Walking through a nanobody interface, one edit at a time

The target is a DUF86 domain-containing protein from Pseudorhizobium, and the binder is a nanobody whose residues are numbered sequentially from the first one shown.

Target sequence: MNDRLQLYLEQMEKAAREACEFTHGRDYEAFINDTRTQKAVGMTLIILGEGVTRLERDYPAVVRDHPEIEWQQIIGMRDRAARGYLTLDMNIIWETVQSSIPDLLDRLQTLRHWRRQGE

Starting nanobody sequence: EVQLVESGGGLVQAGDSLRLSCTASGRSISTRAVAWFRQAPGKEREFVSVINWSHGSTDYADSVRGRFSISADSAKNTVYLQMNSLKPEDTAVYYCAVPGLFRTGPYDSEERYGHWGQGTQVTVSS

Computed backbone of the complex, before any changes:
């Protein structure tokens, strides 16, 4: 059970790190004019949101115990990316990668540390 | 976490100018949108202006467009709202705010924002 929880968290971290990697070295103008990178980042956000949905299903106590992570907002962003892509502002995606993803990576690392210690 | 402090409010006459400042402490806000909202007595809080700090794009509520100008100074971790040609209708408490994480709502909606300053009073007498 703890090993499965760690795997779920690692998969979420991997998706979040890929969003950063795909935009690394690009400024805003490069990103807004690069449809391929935009779609790649969009897919990482969908994968991340699916990870949150799976975590909430299988480990609801972890989700309840860590309200510092915006779980429902991550799911909401996945829904918009998957179903309403044409209405999703790429400025919002850019901000998400530049601000929200790094914050999430820090919090996931802390969460994995706490859960490992409390085995 | 980010803490936001507004300053620069005061009492002025119609037609005057004021400049508001929003200074962040803790984390840098240079990768985030920063918005100004205002709340007049007895009214709902309303959008005034936003700057997307990382690339400098700006937007304004129609009621202030052409009179107000938003700008940023990354060295001071500060966003400014220059308010020209002030009217009594501009009387309000002005708040700065930054988006909450992973929020996708419109930038002119309060729900997009997760961190707010305490506000600074602007009073414009006729």
């Amino acid at each position: 059970m703890n090993d499965r929880l760690q795997l779920y968290l690692e998969q979420m971290e991997k998706a979040a790190r890929e969003a950063c990697e795909f935009t690394h070295g690009r400024d805003y103008e490069a990103f807004i004019n690069d449809t391929r990178t935009q779609k790649a980042v969009g897919m990482t956000l969908i994968i991340l949101g699916e990870g949150v949905t799976r975590l909430e299903r299988d480990y609801p106590a972890v989700v309840r115990d860590h309200p510092e992570i915006e779980w429902q907002q991550i799911i909401g962003m996945r829904d918009r990316a998957a179903r309403g892509y044409l209405t999703l502002d790429m400025n919002i995606i850019w901000e998400t990668v530049q601000s929200s993803i790094p914050d999430l990576l820090d919090r996931l690392q802390t969460l994995r540390h706490w859960r490992r210690q409390g085995e | 976490e980010v803490q936001l402090v507004e300053s620069g409010g005061g009492l002025v006459q119609a037609g005057d100018s004021l400049r508001l400042s929003c200074t962040a402490s803790g984390r840098s806000i240079s990768t985030r949108a920063v918005a100004w909202f205002r709340q007049a007595p007895g009214k709902e809080r309303e959008f005034v202006s936003v700057i997307n700090w990382s690339h400098g794009s700006t937007d304004y509520a129609d009621s202030v467009r052409g009179r107000f100008s938003i700008s940023a100074d990354s060295a001071k971790n500060t966003v400014y709202l220059q308010m020209n040609s002030l009217k009594p209708e501009d009387t309000a408490v002005y708040y700065c705010a930054v988006p909450g994480l992973f929020r996708t709502g419109p930038y002119d909606s309060e729900e997009r924002y997760g961190h707010w300053g305490q506000g600074t009073q602007v009073t414009v007498s006729s």

Nothing here has been tested at the bench: the structures and every verdict on binding are computed.

1. The first design makes the edit R to K at position 32, in CDR1 of the starting nanobody. It is predicted to look like a far worse binder than the incumbent, so the starting design stays. R32 sits only loosely near target residues E95 and S99, and K32 keeps just the loose approach to S99. Elsewhere, the binder's T104 loses its packing against target M77 and R112 loses its packing against target I92, although R27 gains a salt bridge with target D106. Both side chains are positively charged, so charge alone cannot account for the drop, and the modest contact changes do not fully explain its size.

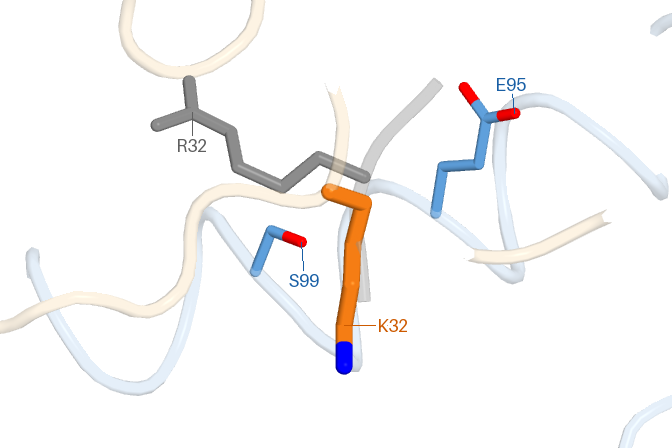
Close-up of the edit R to K at position 32, with the old side chain in gray, the new one in orange and target residues E95 and S99 in blue. In every panel, a dashed line is a polar contact in that particular model; only those that persist from model to model count as bonds in the text.

2. Next comes L to H at position 101, in CDR3. The predicted affinity class is improved, and this design becomes the incumbent. L101 lies against target S100 and D103, a polar residue and a charged one, which offer a greasy side chain little. H101 keeps both of those contacts and adds a hydrogen bond to S100. The likely reason for the gain is polarity: histidine can pack and hydrogen bond at once, while leucine can only pack. The binder's neighboring P99 also settles against target E95.

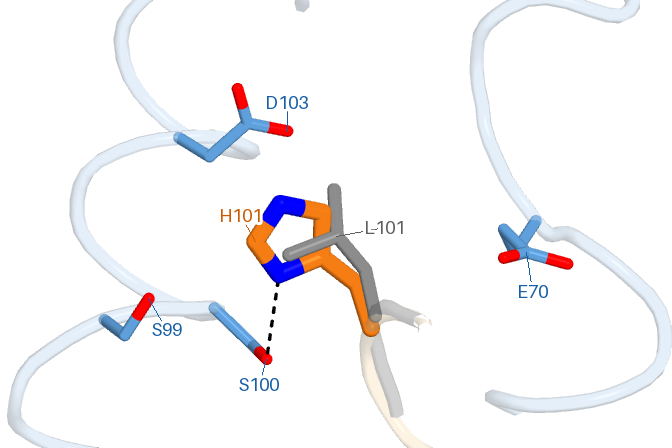
Close-up of the edit L to H at position 101, with target residues E70, S99, S100 and D103.

3. This design carries R to T at position 103, two residues further along CDR3. The substitution is predicted to be roughly neutral with respect to affinity for the target, and the incumbent is kept. R103 forms a salt bridge with target E70 and packs on target Q73. T103 is shorter and uncharged, and it only grazes Q73, M77 and I92. Losing a salt bridge might be expected to hurt, yet the predicted cost is negligible. One possible reason is that H101 now packs on E70, partly filling in for the arginine, though P99 and T104 each give up a contact as well.

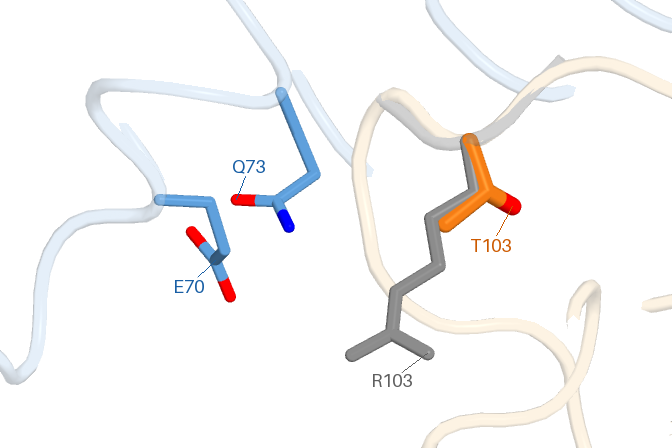
Close-up of the edit R to T at position 103, with target residues E70 and Q73.

4. Here the edit is R to G at position 112, near the end of CDR3. The variant is predicted to look like a far worse binder than the incumbent, which stays in place. R112 holds a salt bridge with target E95. Glycine has no side chain to offer in its place, and G112 makes no lasting contact with the target. H101 also loses its side chain's hydrogen bond to S100, keeping only one from its backbone. The simplest inference is that a positive charge facing E95 matters here, and glycine removes it entirely.

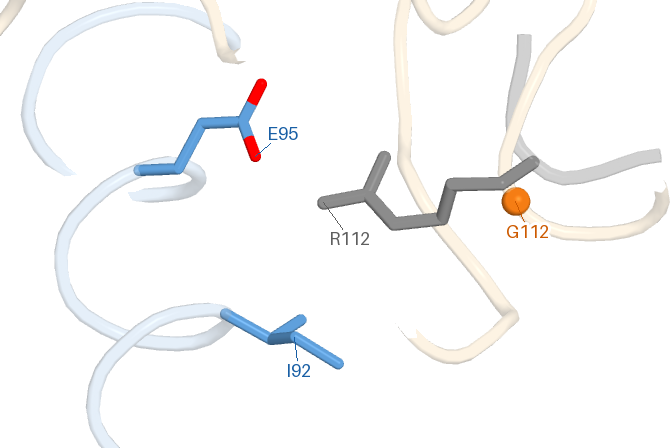
Close-up of the edit R to G at position 112, with target residues I92 and E95.

5. This design makes two edits together: N to R at position 52, in CDR2, and P to A at position 99, in CDR3. The predicted affinity class is improved, and the pair is carried forward as the new incumbent. N52 only skims target N91, whereas R52 packs against it. P99 rests on target E95, and the smaller A99 merely approaches it. The binder's Y107 gains packing on target I92, while R32 loses a hydrogen bond to target S99. The longer arginine plausibly helps by reaching N91, but the two edits are never separated, so neither can be given the credit.

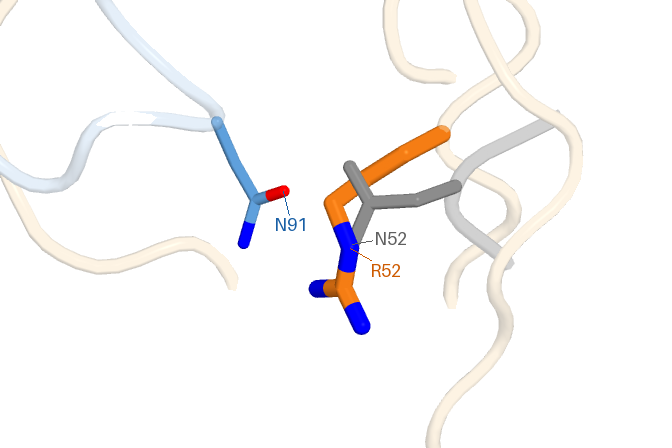
Close-up of the edit N to R at position 52, with target residue N91.

6. Now A to K is tried at position 33, in CDR1. The substitution is predicted to reduce affinity for the target, and the incumbent holds. A33 makes a hydrogen bond to target E95 through its backbone. K33 swaps this for a salt bridge with the same glutamate, which sounds like an upgrade. Around it, however, T31 loses its packing on target Q98, R52 its packing on target N91, and H55 its hydrogen bond to N91. The new charge pair probably fails to repay those losses, especially as R112 already serves E95.

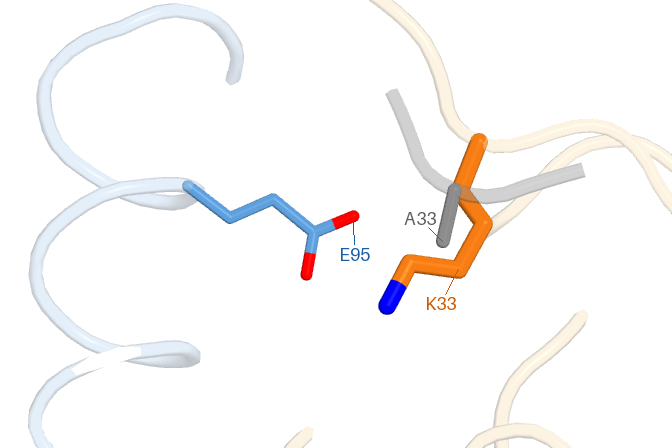
Close-up of the edit A to K at position 33, with target residue E95.

7. The edit is S to N at position 54, in CDR2. The variant is predicted to look like a worse binder than the incumbent, and it is not kept. S54 makes a backbone hydrogen bond to target W94. N54 gives that up and packs against the tryptophan instead. Three neighboring contacts vanish too: T31 with target Q98, and both R52 and Y107 with target N91. Asparagine is still polar but larger than serine, so the extra bulk may be what disturbs this stretch of the interface.

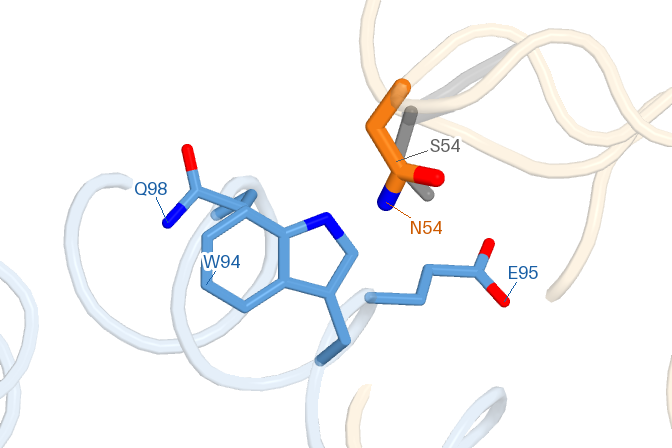
Close-up of the edit S to N at position 54, with target residues W94, E95 and Q98.

8. Position 32 in CDR1 returns, this time with R to E. The predicted affinity class is badly compromised, and the incumbent stays. R32 packs on target S99, and E32 replaces that with a hydrogen bond to the same serine. Meanwhile the binder's R27 loses its salt bridge with target D103, and R52 and H55 each lose a contact with target N91. A negative charge so near the acidic E95 is a plausible liability. It cannot be the whole story, because lysine kept the positive charge here and was also predicted to be far worse.

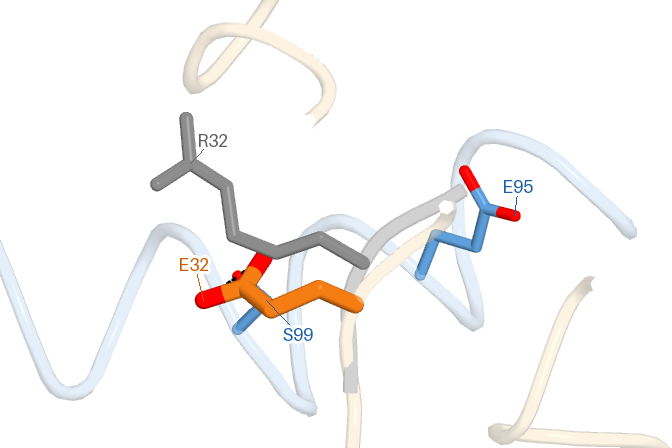
Close-up of the edit R to E at position 32, with target residues E95 and S99.

9. Position 33 is also revisited, with A to L. The substitution is predicted to be about neutral with respect to affinity for the target, so the incumbent is unchanged. The backbone hydrogen bond from A33 to target E95 disappears, and L33 only brushes that residue. H55 and Y107 lose packing on target N91, but R52 gains a salt bridge with E95 and R32 a hydrogen bond to target S99. These gains and losses may roughly cancel. Since leucine is tolerated, size alone is unlikely to be what counts against lysine.

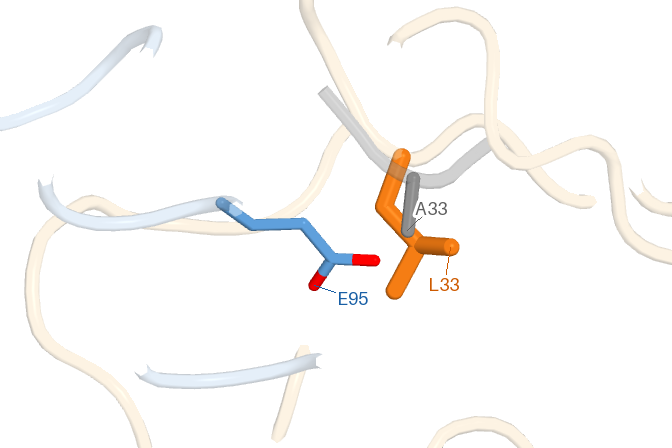
Close-up of the edit A to L at position 33, with target residue E95.

10. This design puts H to P at position 101, where the incumbent now has its histidine. The variant is predicted to look like a worse binder than the incumbent and is set aside. H101 is busy: its backbone hydrogen bonds to target E70, its side chain hydrogen bonds to target S100, and it packs on S100 and D103. P101 keeps none of these and only packs on E70. Proline's side chain cannot hydrogen bond, which fits poorly with such polar surroundings, much as leucine did.

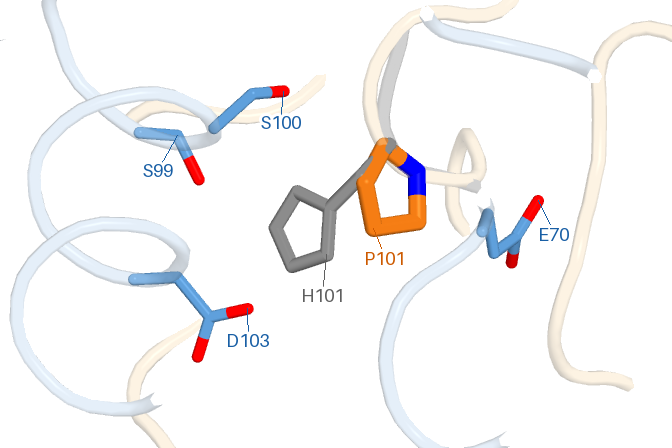
Close-up of the edit H to P at position 101, with target residues E70, S99, S100 and D103.

11. The edit is F to H at position 102, in the middle of CDR3. The predicted affinity class is severely compromised, and the incumbent remains. F102 is surrounded by the target's L48, Q73, I74, M77, T96, S100, I101 and L104, and its backbone hydrogen bonds to S100. For H102 the model finds no placement it can trust, so no new contacts can be read. Several of those neighbors are greasy, and the likely trouble is that histidine is too polar to replace phenylalanine among them.

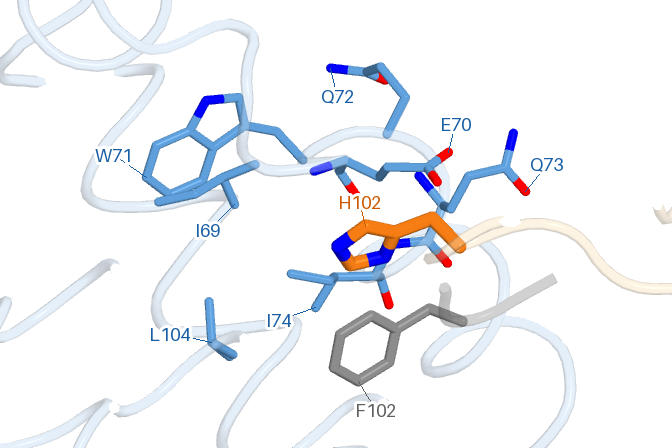
Close-up of the edit F to H at position 102, with the variant laid onto the earlier design's pose and target residues I69, E70, W71, Q72, Q73, I74 and L104.

12. Position 54 in CDR2 now goes from S to P. The substitution is predicted to reduce affinity for the target, and it is not carried forward. The backbone hydrogen bond from S54 to target W94 is lost again, while P54 packs on target Y28 and W94. T31 lets go of target Q98, and R52 and H55 each lose a contact with target N91. As with asparagine, more side-chain contact with W94 does not bring a predicted gain, which hints that this spot prefers something as small as serine.

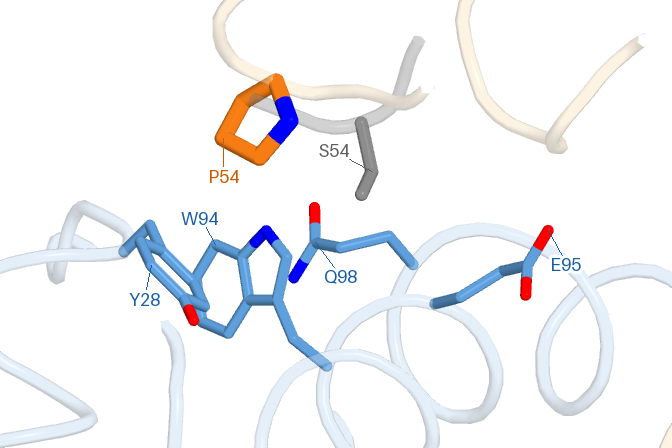
Close-up of the edit S to P at position 54, with target residues Y28, W94, E95 and Q98.

13. Two CDR3 edits arrive together: F to V at position 102 and Y to F at position 107. The variant is predicted to look like a far worse binder than the incumbent, which survives. F102 fills the same largely greasy site as before. Y107 packs on target N91 and I92 and hydrogen bonds to target E95. Neither new residue can be placed with confidence. Valine is greasy but much smaller than phenylalanine, and F107 lacks the hydroxyl of tyrosine; either change could contribute, and the pair does not reveal which matters more.

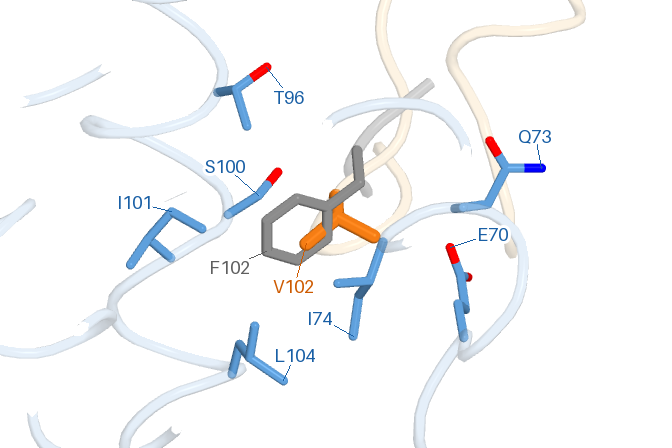
Close-up of the edit F to V at position 102, with target residues E70, Q73, I74, T96, S100, I101 and L104.

14. In CDR1, R becomes F at position 27. The predicted affinity class is compromised, and the incumbent stays. R27 forms a salt bridge with target D103, although it also sits close to target R107, which carries the same charge. F27 has no lasting contact with the target, and H55 and Y107 each lose one with target N91. Phenylalanine carries no charge to pair with the aspartate, so the lost salt bridge is the likeliest cost, apparently outweighing any relief from R107.

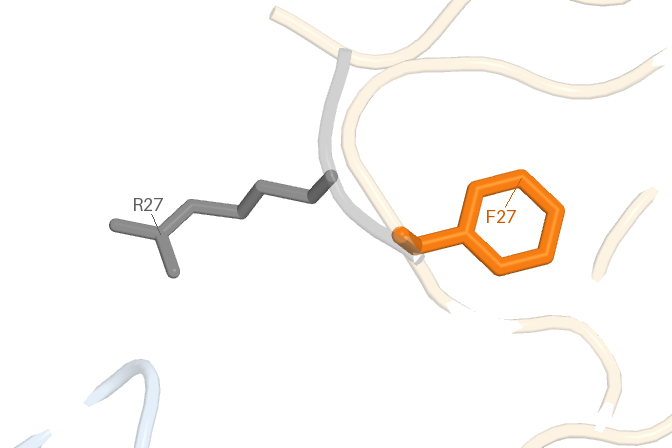
Close-up of the edit R to F at position 27, with the old binder laid onto the new pose and no target residue close enough to be drawn.

15. The edit is W to N at position 53, in CDR2. The substitution is predicted to enhance affinity for the target, and this design becomes the incumbent. Neither W53 nor N53 makes a lasting contact with the target. The one gain nearby is that the binder's S54 now packs on target E95. That is a thin basis for an explanation, and the contacts do not really account for the improvement.

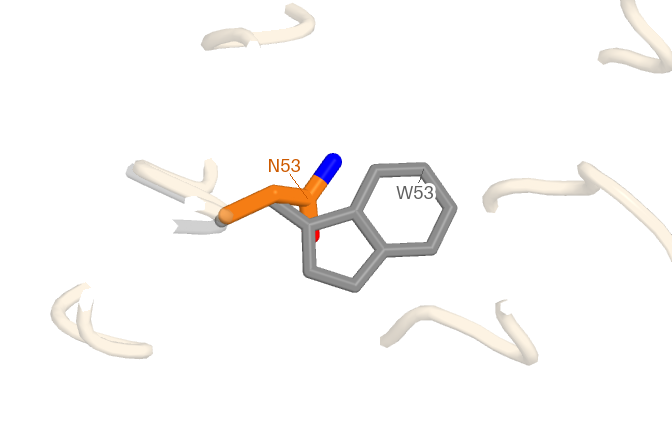
Close-up of the edit W to N at position 53, where no target residue is close enough to be drawn.

16. The last design pairs F to A at position 102 with R to E at position 103, both in CDR3. The variant is predicted to look like a far worse binder than the incumbent, and neither edit is kept. F102 fills its greasy site, and R103 forms a salt bridge with target E70 and packs on target Q73. Neither A102 nor E103 can be placed with confidence. Alanine leaves little side chain to fill the site, and glutamate would set a negative charge against the acidic E70. Both are plausible faults, but the pair cannot divide the blame.

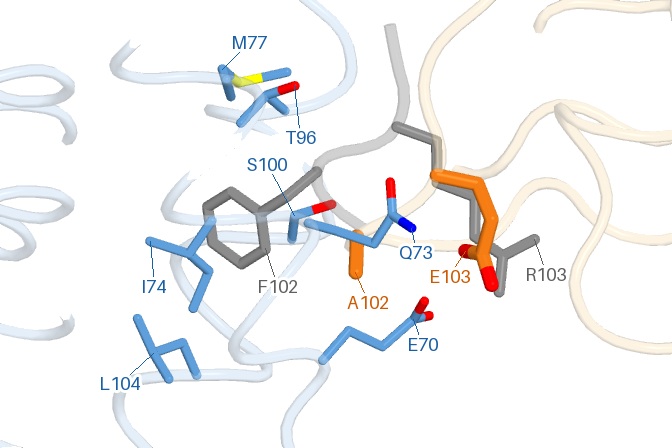
Close-up of the edits F to A at position 102 and R to E at position 103, with the variant laid onto the earlier design's pose and target residues E70, Q73, I74, M77, T96, S100 and L104.

The best design overall is therefore the one from paragraph 15, which differs from the start by H101, R52, A99 and N53 and is predicted to bind far better.

Final nanobody sequence: EVQLVESGGGLVQAGDSLRLSCTASGRSISTRAVAWFRQAPGKEREFVSVIRNSHGSTDYADSVRGRFSISADSAKNTVYLQMNSLKPEDTAVYYCAVAGHFRTGPYDSEERYGHWGQGTQVTVSS

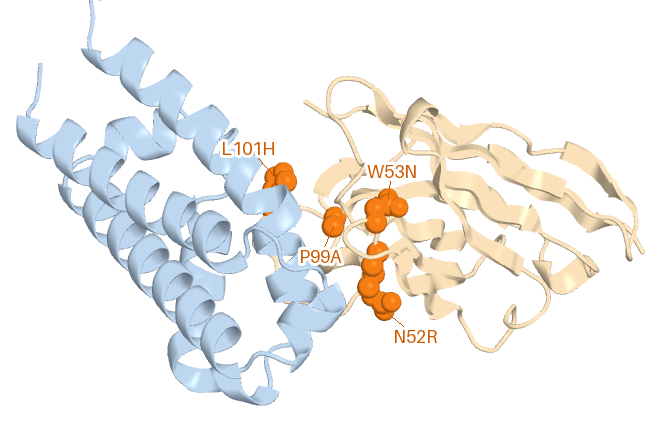
The whole final complex, with the target in pale blue, the binder in pale orange and the side chains that differ from the start as orange spheres.

What this target wants from a binder, as far as the predictions go, begins with CDR3. They favor a large, greasy aromatic at position 102, set among target residues such as L48, I74, I101 and L104. Histidine alone is predicted to fail badly there, and valine and alanine do so only in company with other edits. Position 112 favors arginine, facing target E95, and glycine is best avoided. Position 101 favors histidine, which can hydrogen bond to target S100, over leucine or proline. Position 103 is more forgiving: threonine roughly matches arginine, while glutamate remains unresolved because it came with the loss of F102. Y107 has useful contacts with target N91, I92 and E95, but its own importance was never isolated.

In CDR1, the predictions favor keeping arginine at 32, even though its contacts are slight, and at 27, where it can pair with target D103 or D106. Position 33 accepts alanine or leucine but not lysine. In CDR2, position 54 favors small serine over asparagine or proline, and position 53 favors asparagine over tryptophan for reasons the contacts leave open. Arginine at 52 and alanine at 99 are favored only as a pair. The broad lesson is to fill the greasy site, match the acidic patches with positive charge, and not assume that an added contact will pay for the neighbors it disturbs.